# Side-chain substitutions in a minibinder against an HNH endonuclease

The target was an HNH endonuclease from Hyphomicrobiales.

Target sequence: MNTETRRIYTLILFHRQGGQCCYCRRFMTISYEPRERRRPQAATLEHLRRRADGGKDHRDNFAVACKKCNDSRGRHDWLFYASLKRDEF

Starting minibinder sequence: NIKIEDLSREDLLEVLAIALFVASNPKDKTGFKEFIHFFRVVADNLKDKEDPFDQKVLEALEFFLKAVDGGENIHAPSFVKRLQEMVEEAKQ

A model of the two together, with the target as the first chain:
């Protein structure tokens, strides 16, 4: 998926989610600056179903998660990981 | 891979909702430059479309972007009201 298309869906989903991570629900940042994108609260495009599990590059399989949650999800199923993060609230 | 031409009617209505959100929230500058670039990319994609819905979306985005390019107050109540009317017309 090219960078521009990724940015488009990230922005659409970011707005749909009220600027909040799909997992931890903390407010995220969006910036094209590389330094800002490395921050733990930076928005990232998330595959709900992992590609290893047959997940597709399709809008129904995307959400936006903060970099911290995206990095820490690992190989967890997205529903299972979401329930873990809900208990941390 | 997802491409720009894959934007559905619902996606395009979401684009308009984002434009209205940006205009309606002067204190929230989160991602402003990124959203402006996004609106330009979507508008450029729609310029060659003949579908009346696509043309209404394009008209609203160009109205917004012209104001941004001209340094106009996109948060003025009259501007927001007109943008909202254009968004509602596109939904018809």
């Amino acid at each position: 998926m090219n960078t521009e298309t990724r940015r488009i869906y990230t922005l659409i989903l970011f707005h749909r989610q009220g600027g909040q991570c799909c997992y931890c629900r903390r407010f995220m940042t969006i910036s094209y600056e590389p330094r800002e994108r490395r921050r733990p609260q930076a928005a990232t495009l998330e595959h709900l179903r992992r590609r290893a599990d047959g997940g597709k590059d399709h809008r129904d399989n995307f959400a936006v998660a903060c970099k911290k949650c995206n990095d820490s999800r690992g190989r967890h199923d997205w529903l299972f990981y979401a329930s873990l993060k809900r208990d941390e609230f | 891979n997802i491409k720009i031409e894959d934007l559905s009617r619902e996606d395009l209505l979401e684009v308009l909702a984002i434009a209205l959100f940006v205009a309606s929230n002067p204190k929230d500058k989160t991602g402003f430059k990124e959203f402006i670039h996004f609106f330009r990319v979507v508008a450029d994609n729609l310029k060659d479309k003949e579908d009346p819905f696509d043309q209404k979306v394009l008209e609203a985005l160009e109205f917004f972007l012209k104001a941004v390019d001209g340094g106009e107050n996109i948060h003025a109540p009259s501007f927001v009201k007109r943008l909202q009317e254009m968004v509602e017309e596109a939904k018809q």

Every structure and every effect on binding described here came from computation rather than experiment.

## 1. I18→Y

With the starting design as the template, I18→Y weakened predicted binding. In the binder's first helix, I18 had rested against target I12 and H15. The tyrosine variant could not be placed reliably, so a poor fit of the larger ring in this setting was only a possible explanation.

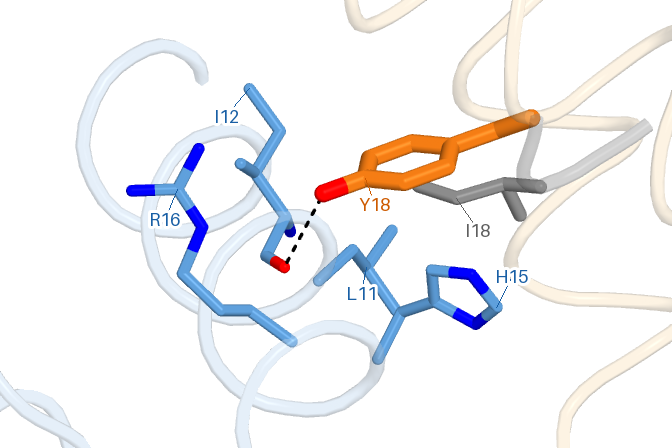
I18→Y, with the old side chain in gray, the new one in orange and target L11, I12, H15 and R16 in blue. Here and below, any dashes link polar atoms that lie close in one sampled model; only those that persist from model to model count as bonds in the text.

## 2. L7→M

Predicted binding was essentially unchanged by L7→M, and the template was retained. The binder's loop leucine had only grazed target I8, Y9 and R59. Methionine settled against I8, but binder I2 lost its packing on target T5, which may have offset the gain.

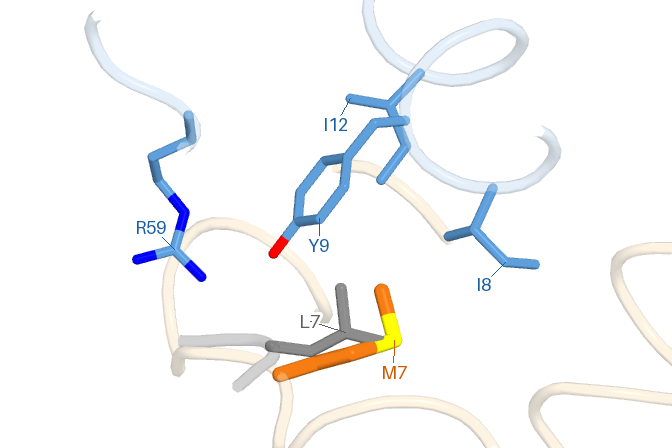
L7→M beside target I8, Y9, I12 and R59.

## 3. I18→Y + F38→I

The pair I18→Y + F38→I left predicted binding about level and was not adopted. Binder Y18 kept contact with target H15 but not I12. In the second helix, I38 held target I8 and L11 and exchanged I12 for R7, while binder L7 and V15 gained target I8 and I12, respectively. Since Y18 alone had been unfavorable, the smaller residue at 38 apparently helped the interface accommodate it.

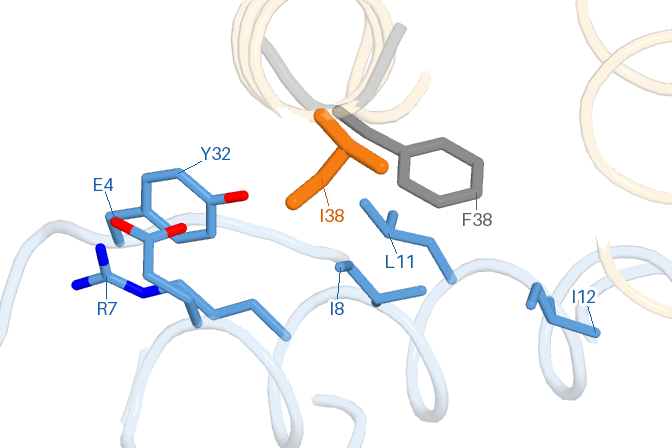
F38→I among target E4, R7, I8, L11, I12 and Y32.

## 4. D11→I

D11→I made little difference to predicted binding and was set aside. The first-helix aspartate had formed a salt bridge with target R59, whereas isoleucine merely brushed I12 and R59. Binder I2 and E34 also lost packing on target T5 and I30, respectively. The salt bridge thus seemed dispensable in this template.

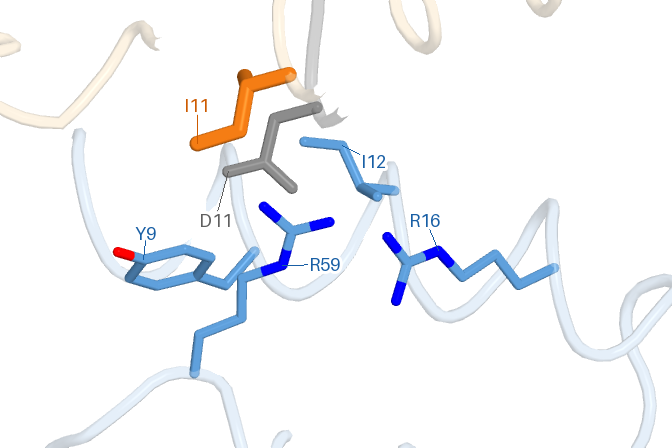
D11→I near target Y9, I12, R16 and R59.

## 5. I2→K + L7→Y

Weaker predicted binding followed I2→K + L7→Y. Binder I2 had nestled against target M1, T5, Y9 and H58, with a backbone hydrogen bond to T5, while binder L7 had made only marginal contact. The variant had no dependable pose, and the loss could not be assigned to either loop substitution.

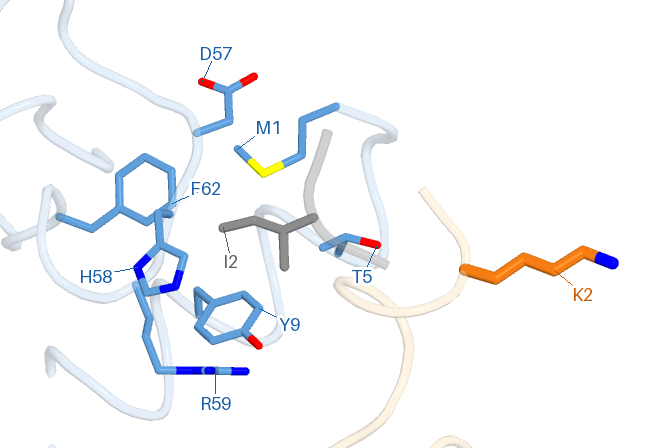
I2→K, with the variant laid onto the earlier design's pose, near target M1, T5, Y9 and H58.

## 6. I2→W + S8→W

With I2→W + S8→W, predicted binding was weaker. The tryptophans replaced a well-packed isoleucine and a serine that scarcely reached target R59. Two bulky rings may have been hard to fit into this binder loop, but their modelled placement was too uncertain to tell.

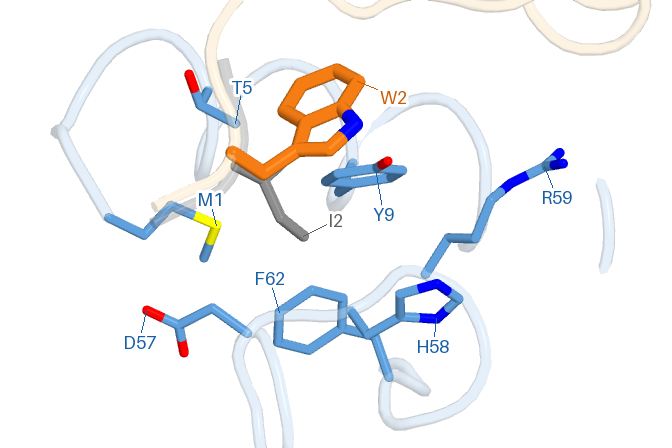
I2→W with nearby target residues, including M1, T5, Y9 and H58.

## 7. E5→D + E14→D

E5→D + E14→D made predicted binding far stronger, and this variant became the template. Binder E5 had lacked a steady partner, whereas D5 packed against target T5 and hydrogen-bonded to both T5 and the backbone of N2. In the first helix, D14 kept the contact with target I12 and added salt bridges to R16 and R59.

Binder I2 and I4 now met target E4, and L7 met I8, although the packing of binder I2 on T5 and F38 on I12 was lost. Aspartate carries the same charge as glutamate on a shorter side chain, so the gain probably reflected geometry. Neither substitution was tested alone.

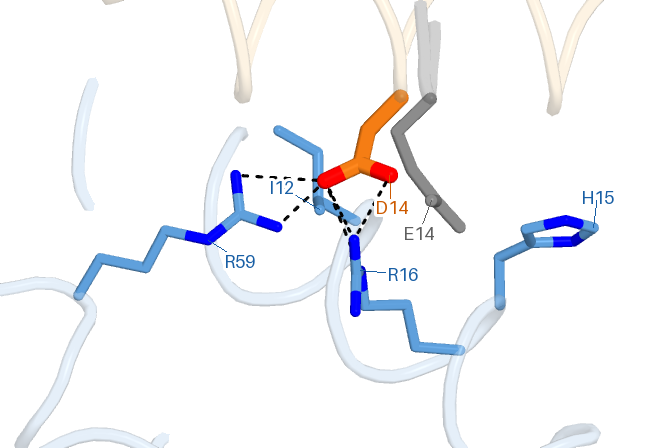
E14→D with target I12, H15, R16 and R59.

## 8. E34→M + F35→W

The second-helix pair E34→M + F35→W gave weaker predicted binding. Binder M34 still lay against target I30, S31 and Y32 but lacked glutamate's hydrogen bond to the Y32 backbone. W35 touched target L11, as phenylalanine had. Binder D5 also lost its bond to target N2, and D14 its bridge to R59. These polar losses plausibly outweighed new contacts made by binder S8 and D11.

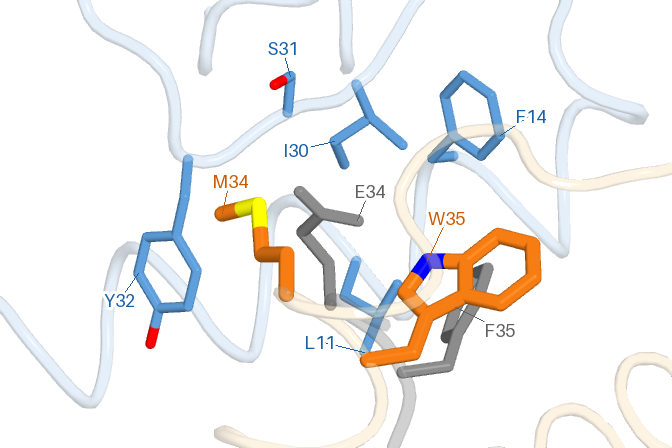
E34→M + F35→W against target L11, F14, I30, S31 and Y32.

## 9. I2→L + A17→K

Predicted binding became far weaker with I2→L + A17→K. Binder I2 had touched target E4, whereas leucine lay among M1, Y9, D57, H58 and F62. Position 17, in the first helix, hardly reached target H15 with either side chain. Despite its new contacts, the rearranged loop lost hydrogen bonds from D5 to target N2 and T5, suggesting that broader packing was a poor exchange for that anchor.

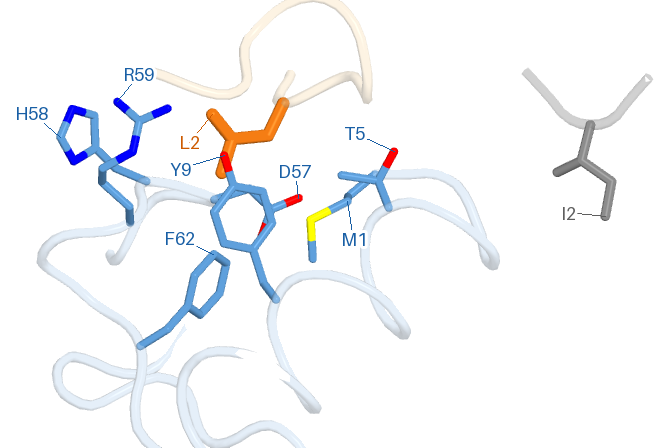
I2→L, with the old binder laid onto the new pose, near target M1, Y9, D57, H58 and F62.

## 10. E34→T

E34→T strengthened predicted binding and was carried forward. Glutamate had contacted target I30, S31 and Y32 and hydrogen-bonded to the Y32 backbone. Threonine instead met L11, I30 and S31 and bonded to the I30 backbone, while binder F35 gained target F14. A compact side chain bearing both a methyl and a hydroxyl may have suited this junction of hydrophobic side chains and accessible backbone.

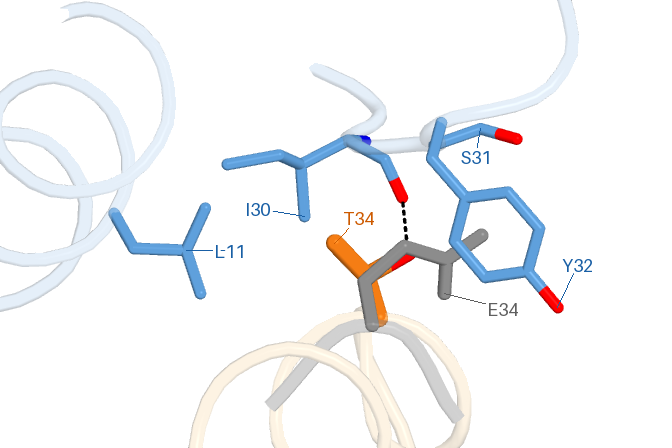
E34→T beside target L11, I30, S31 and Y32.

## 11. D11→I + F38→A

Against the new template, D11→I + F38→A weakened predicted binding. Binder I11 lay against target Y9 and I12 but gave up aspartate's hydrogen bond to Y9 and salt bridge to R59. Binder F38 had covered target R7, I8 and L11, a surface that alanine could hardly reach. Lost hydrophobic packing was the likelier cause, since D11→I alone had been neutral, though in an earlier template.

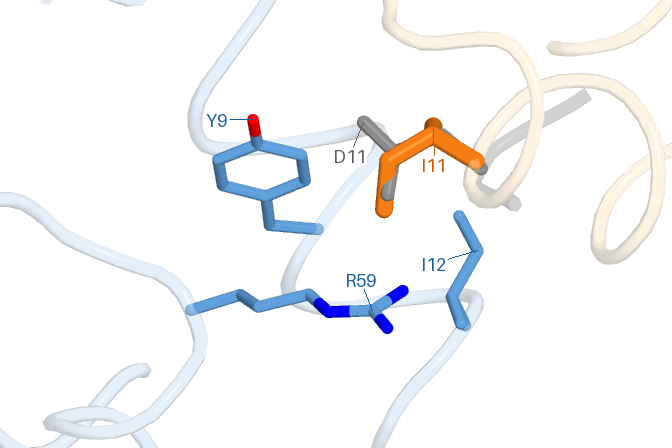
D11→I with target Y9, I12 and R59.

## 12. D11→G + I18→T

Far weaker predicted binding resulted from D11→G + I18→T. In the template, binder D11 had engaged target Y9 and R59, and I18 had covered I12 and H15. No trustworthy pose emerged for the variant. Glycine tends to destabilize helices and threonine offers less hydrophobic surface than isoleucine, so either could have contributed.

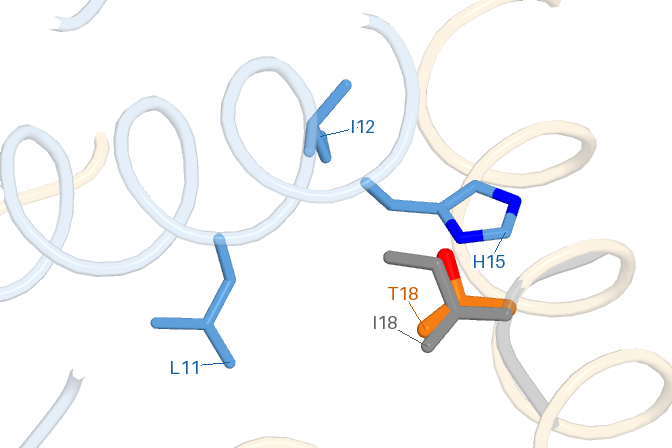
I18→T, with the variant laid onto the earlier design's pose, beside target L11, I12 and H15.

## 13. D5→L

The single substitution D5→L left predicted binding far weaker. Aspartate's hydrogen bonds to target N2 and T5 gave way to simple packing against E4. Binder K3 lost its backbone bond to target N2, and binder I2 and I4 parted from E4. Leucine resembles aspartate in shape, but its side chain cannot accept hydrogen bonds, which suggested that the carboxylate helped organize the surrounding loop.

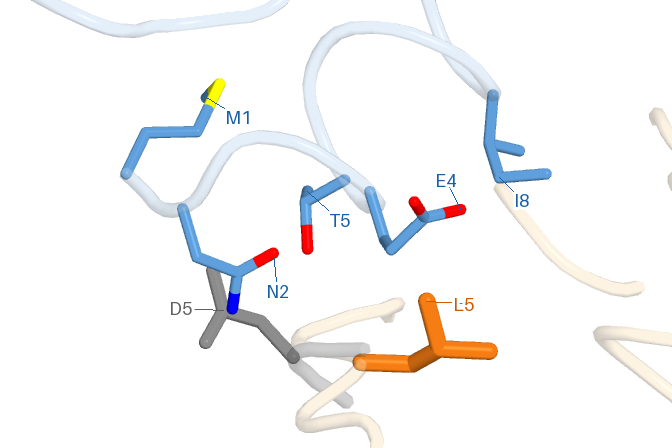
D5→L near target M1, N2, E4, T5 and I8.

## 14. I4→M + D11→E

For I4→M + D11→E, predicted binding was much weaker. Binder M4 kept target I8 but lost E4, while E11 preserved the polar bonds to target Y9 and R59 and added packing on I12 and R59. Binder I2 also left target E4, and D5 lost its bond to N2. The contacts pointed to a disturbed loop, although either substitution might have caused it.

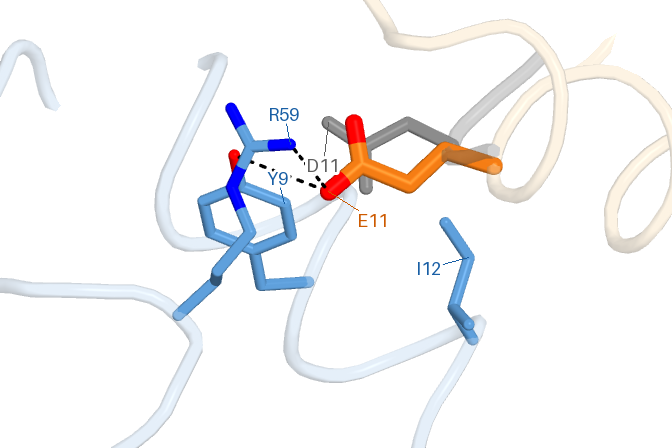
D11→E beside target Y9, I12 and R59.

## 15. I2→K

I2→K had no appreciable effect on predicted binding, and the template stood. Isoleucine had leaned on target E4, whereas lysine only skimmed N2, and binder I4 lost contact with target I8. Position 2 appeared to contribute little in this template.

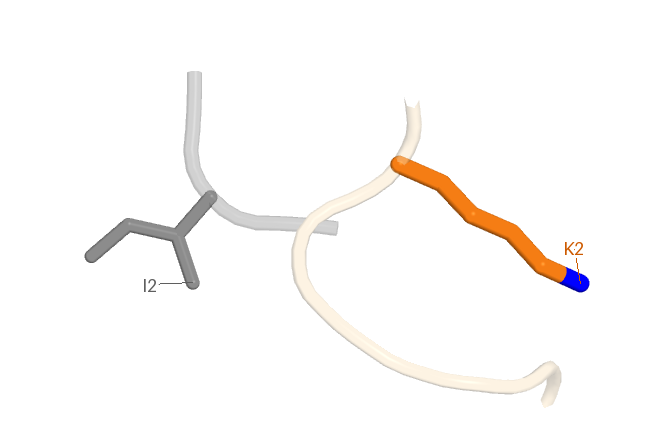
I2→K, with the old binder laid onto the new pose and no target residue close enough to be drawn.

## 16. D5→Y + G31→L

Combining D5→Y + G31→L made predicted binding far weaker. Binder Y5 rested on target I8 without aspartate's bonds to N2 and T5. In the loop before the second helix, L31 reached target F14, but binder I4 lost target I8 and E10 lost its salt bridge to R59. The result was consistent with a need for D5, though the effect of L31 was not isolated.

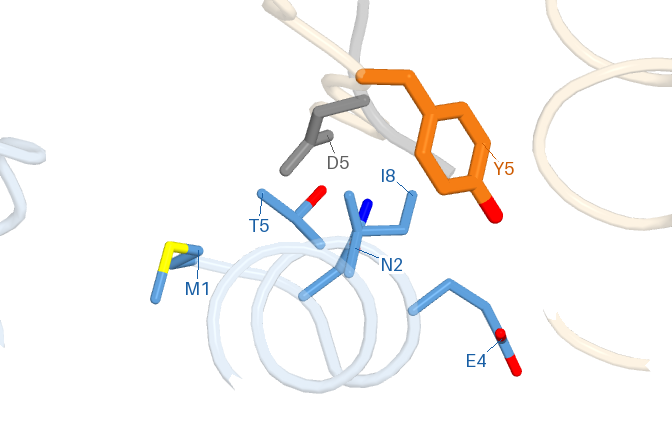
D5→Y among target M1, N2, E4, T5 and I8.

## 17. D6→P + F38→M

Predicted binding was stronger with D6→P + F38→M, and both were kept. Binder position 6 had no steady target contact before or after. M38 retained target I8 and L11 but not R7, while binder T34 gained target Y32 and F35 gained I30. Proline may have stiffened the loop beside D5, or flexible methionine may have let the second helix settle, but no variant separated the two.

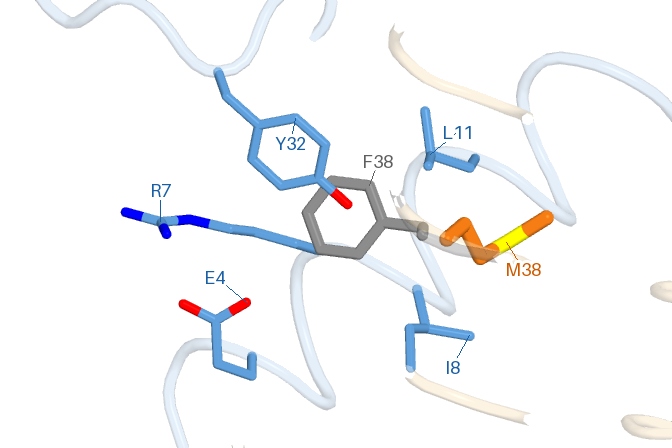
F38→M with target E4, R7, I8, L11 and Y32.

## The best-ranked design and the target's preferences

Variant 17 ranked highest, with far stronger predicted binding than the starting design. It carried E5→D + D6→P + E14→D + E34→T + F38→M.

Final sequence: NIKIDPLSREDLLDVLAIALFVASNPKDKTGFKTFIHMFRVVADNLKDKEDPFDQKVLEALEFFLKAVDGGENIHAPSFVKRLQEMVEEAKQ

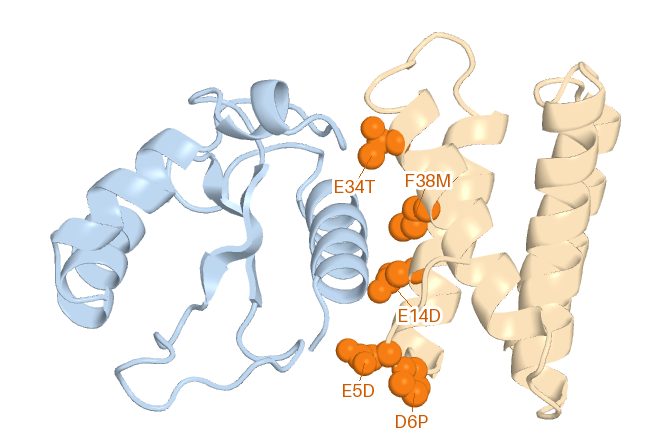
The final complex, with the target in pale blue, the binder in pale orange and side chains that differ from the start as orange spheres.

The predictions favored a binder that engaged three parts of this target. At the target's N-terminus, they favored aspartate at binder position 5, hydrogen-bonded to N2 and T5 and flanked by hydrophobic packing from binder I4 and L7. Opposite target R16 and R59, they favored an acidic helix face, with binder D14 bridging both arginines and E10 and D11 also pairing with R59.

Over the largely hydrophobic surface of target I8, L11, I12, F14 and H15, the preferred design placed nonpolar V15, I18, F21, F35 and M38, with binder T30 also touching F14. At binder position 34, beside target I30 and Y32, compact threonine ranked above glutamate.

The predictions argued against a hydrophobic residue at binder position 5 and against tyrosine at 18 while F38 remained. With less certainty, because the substitutions came in pairs, they also disfavored alanine at 38 and glycine at 11 combined with threonine at 18. Added contacts were not enough in themselves: every variant seen to lose the hydrogen bond from binder D5 to target N2 had weaker predicted binding, whatever it gained elsewhere.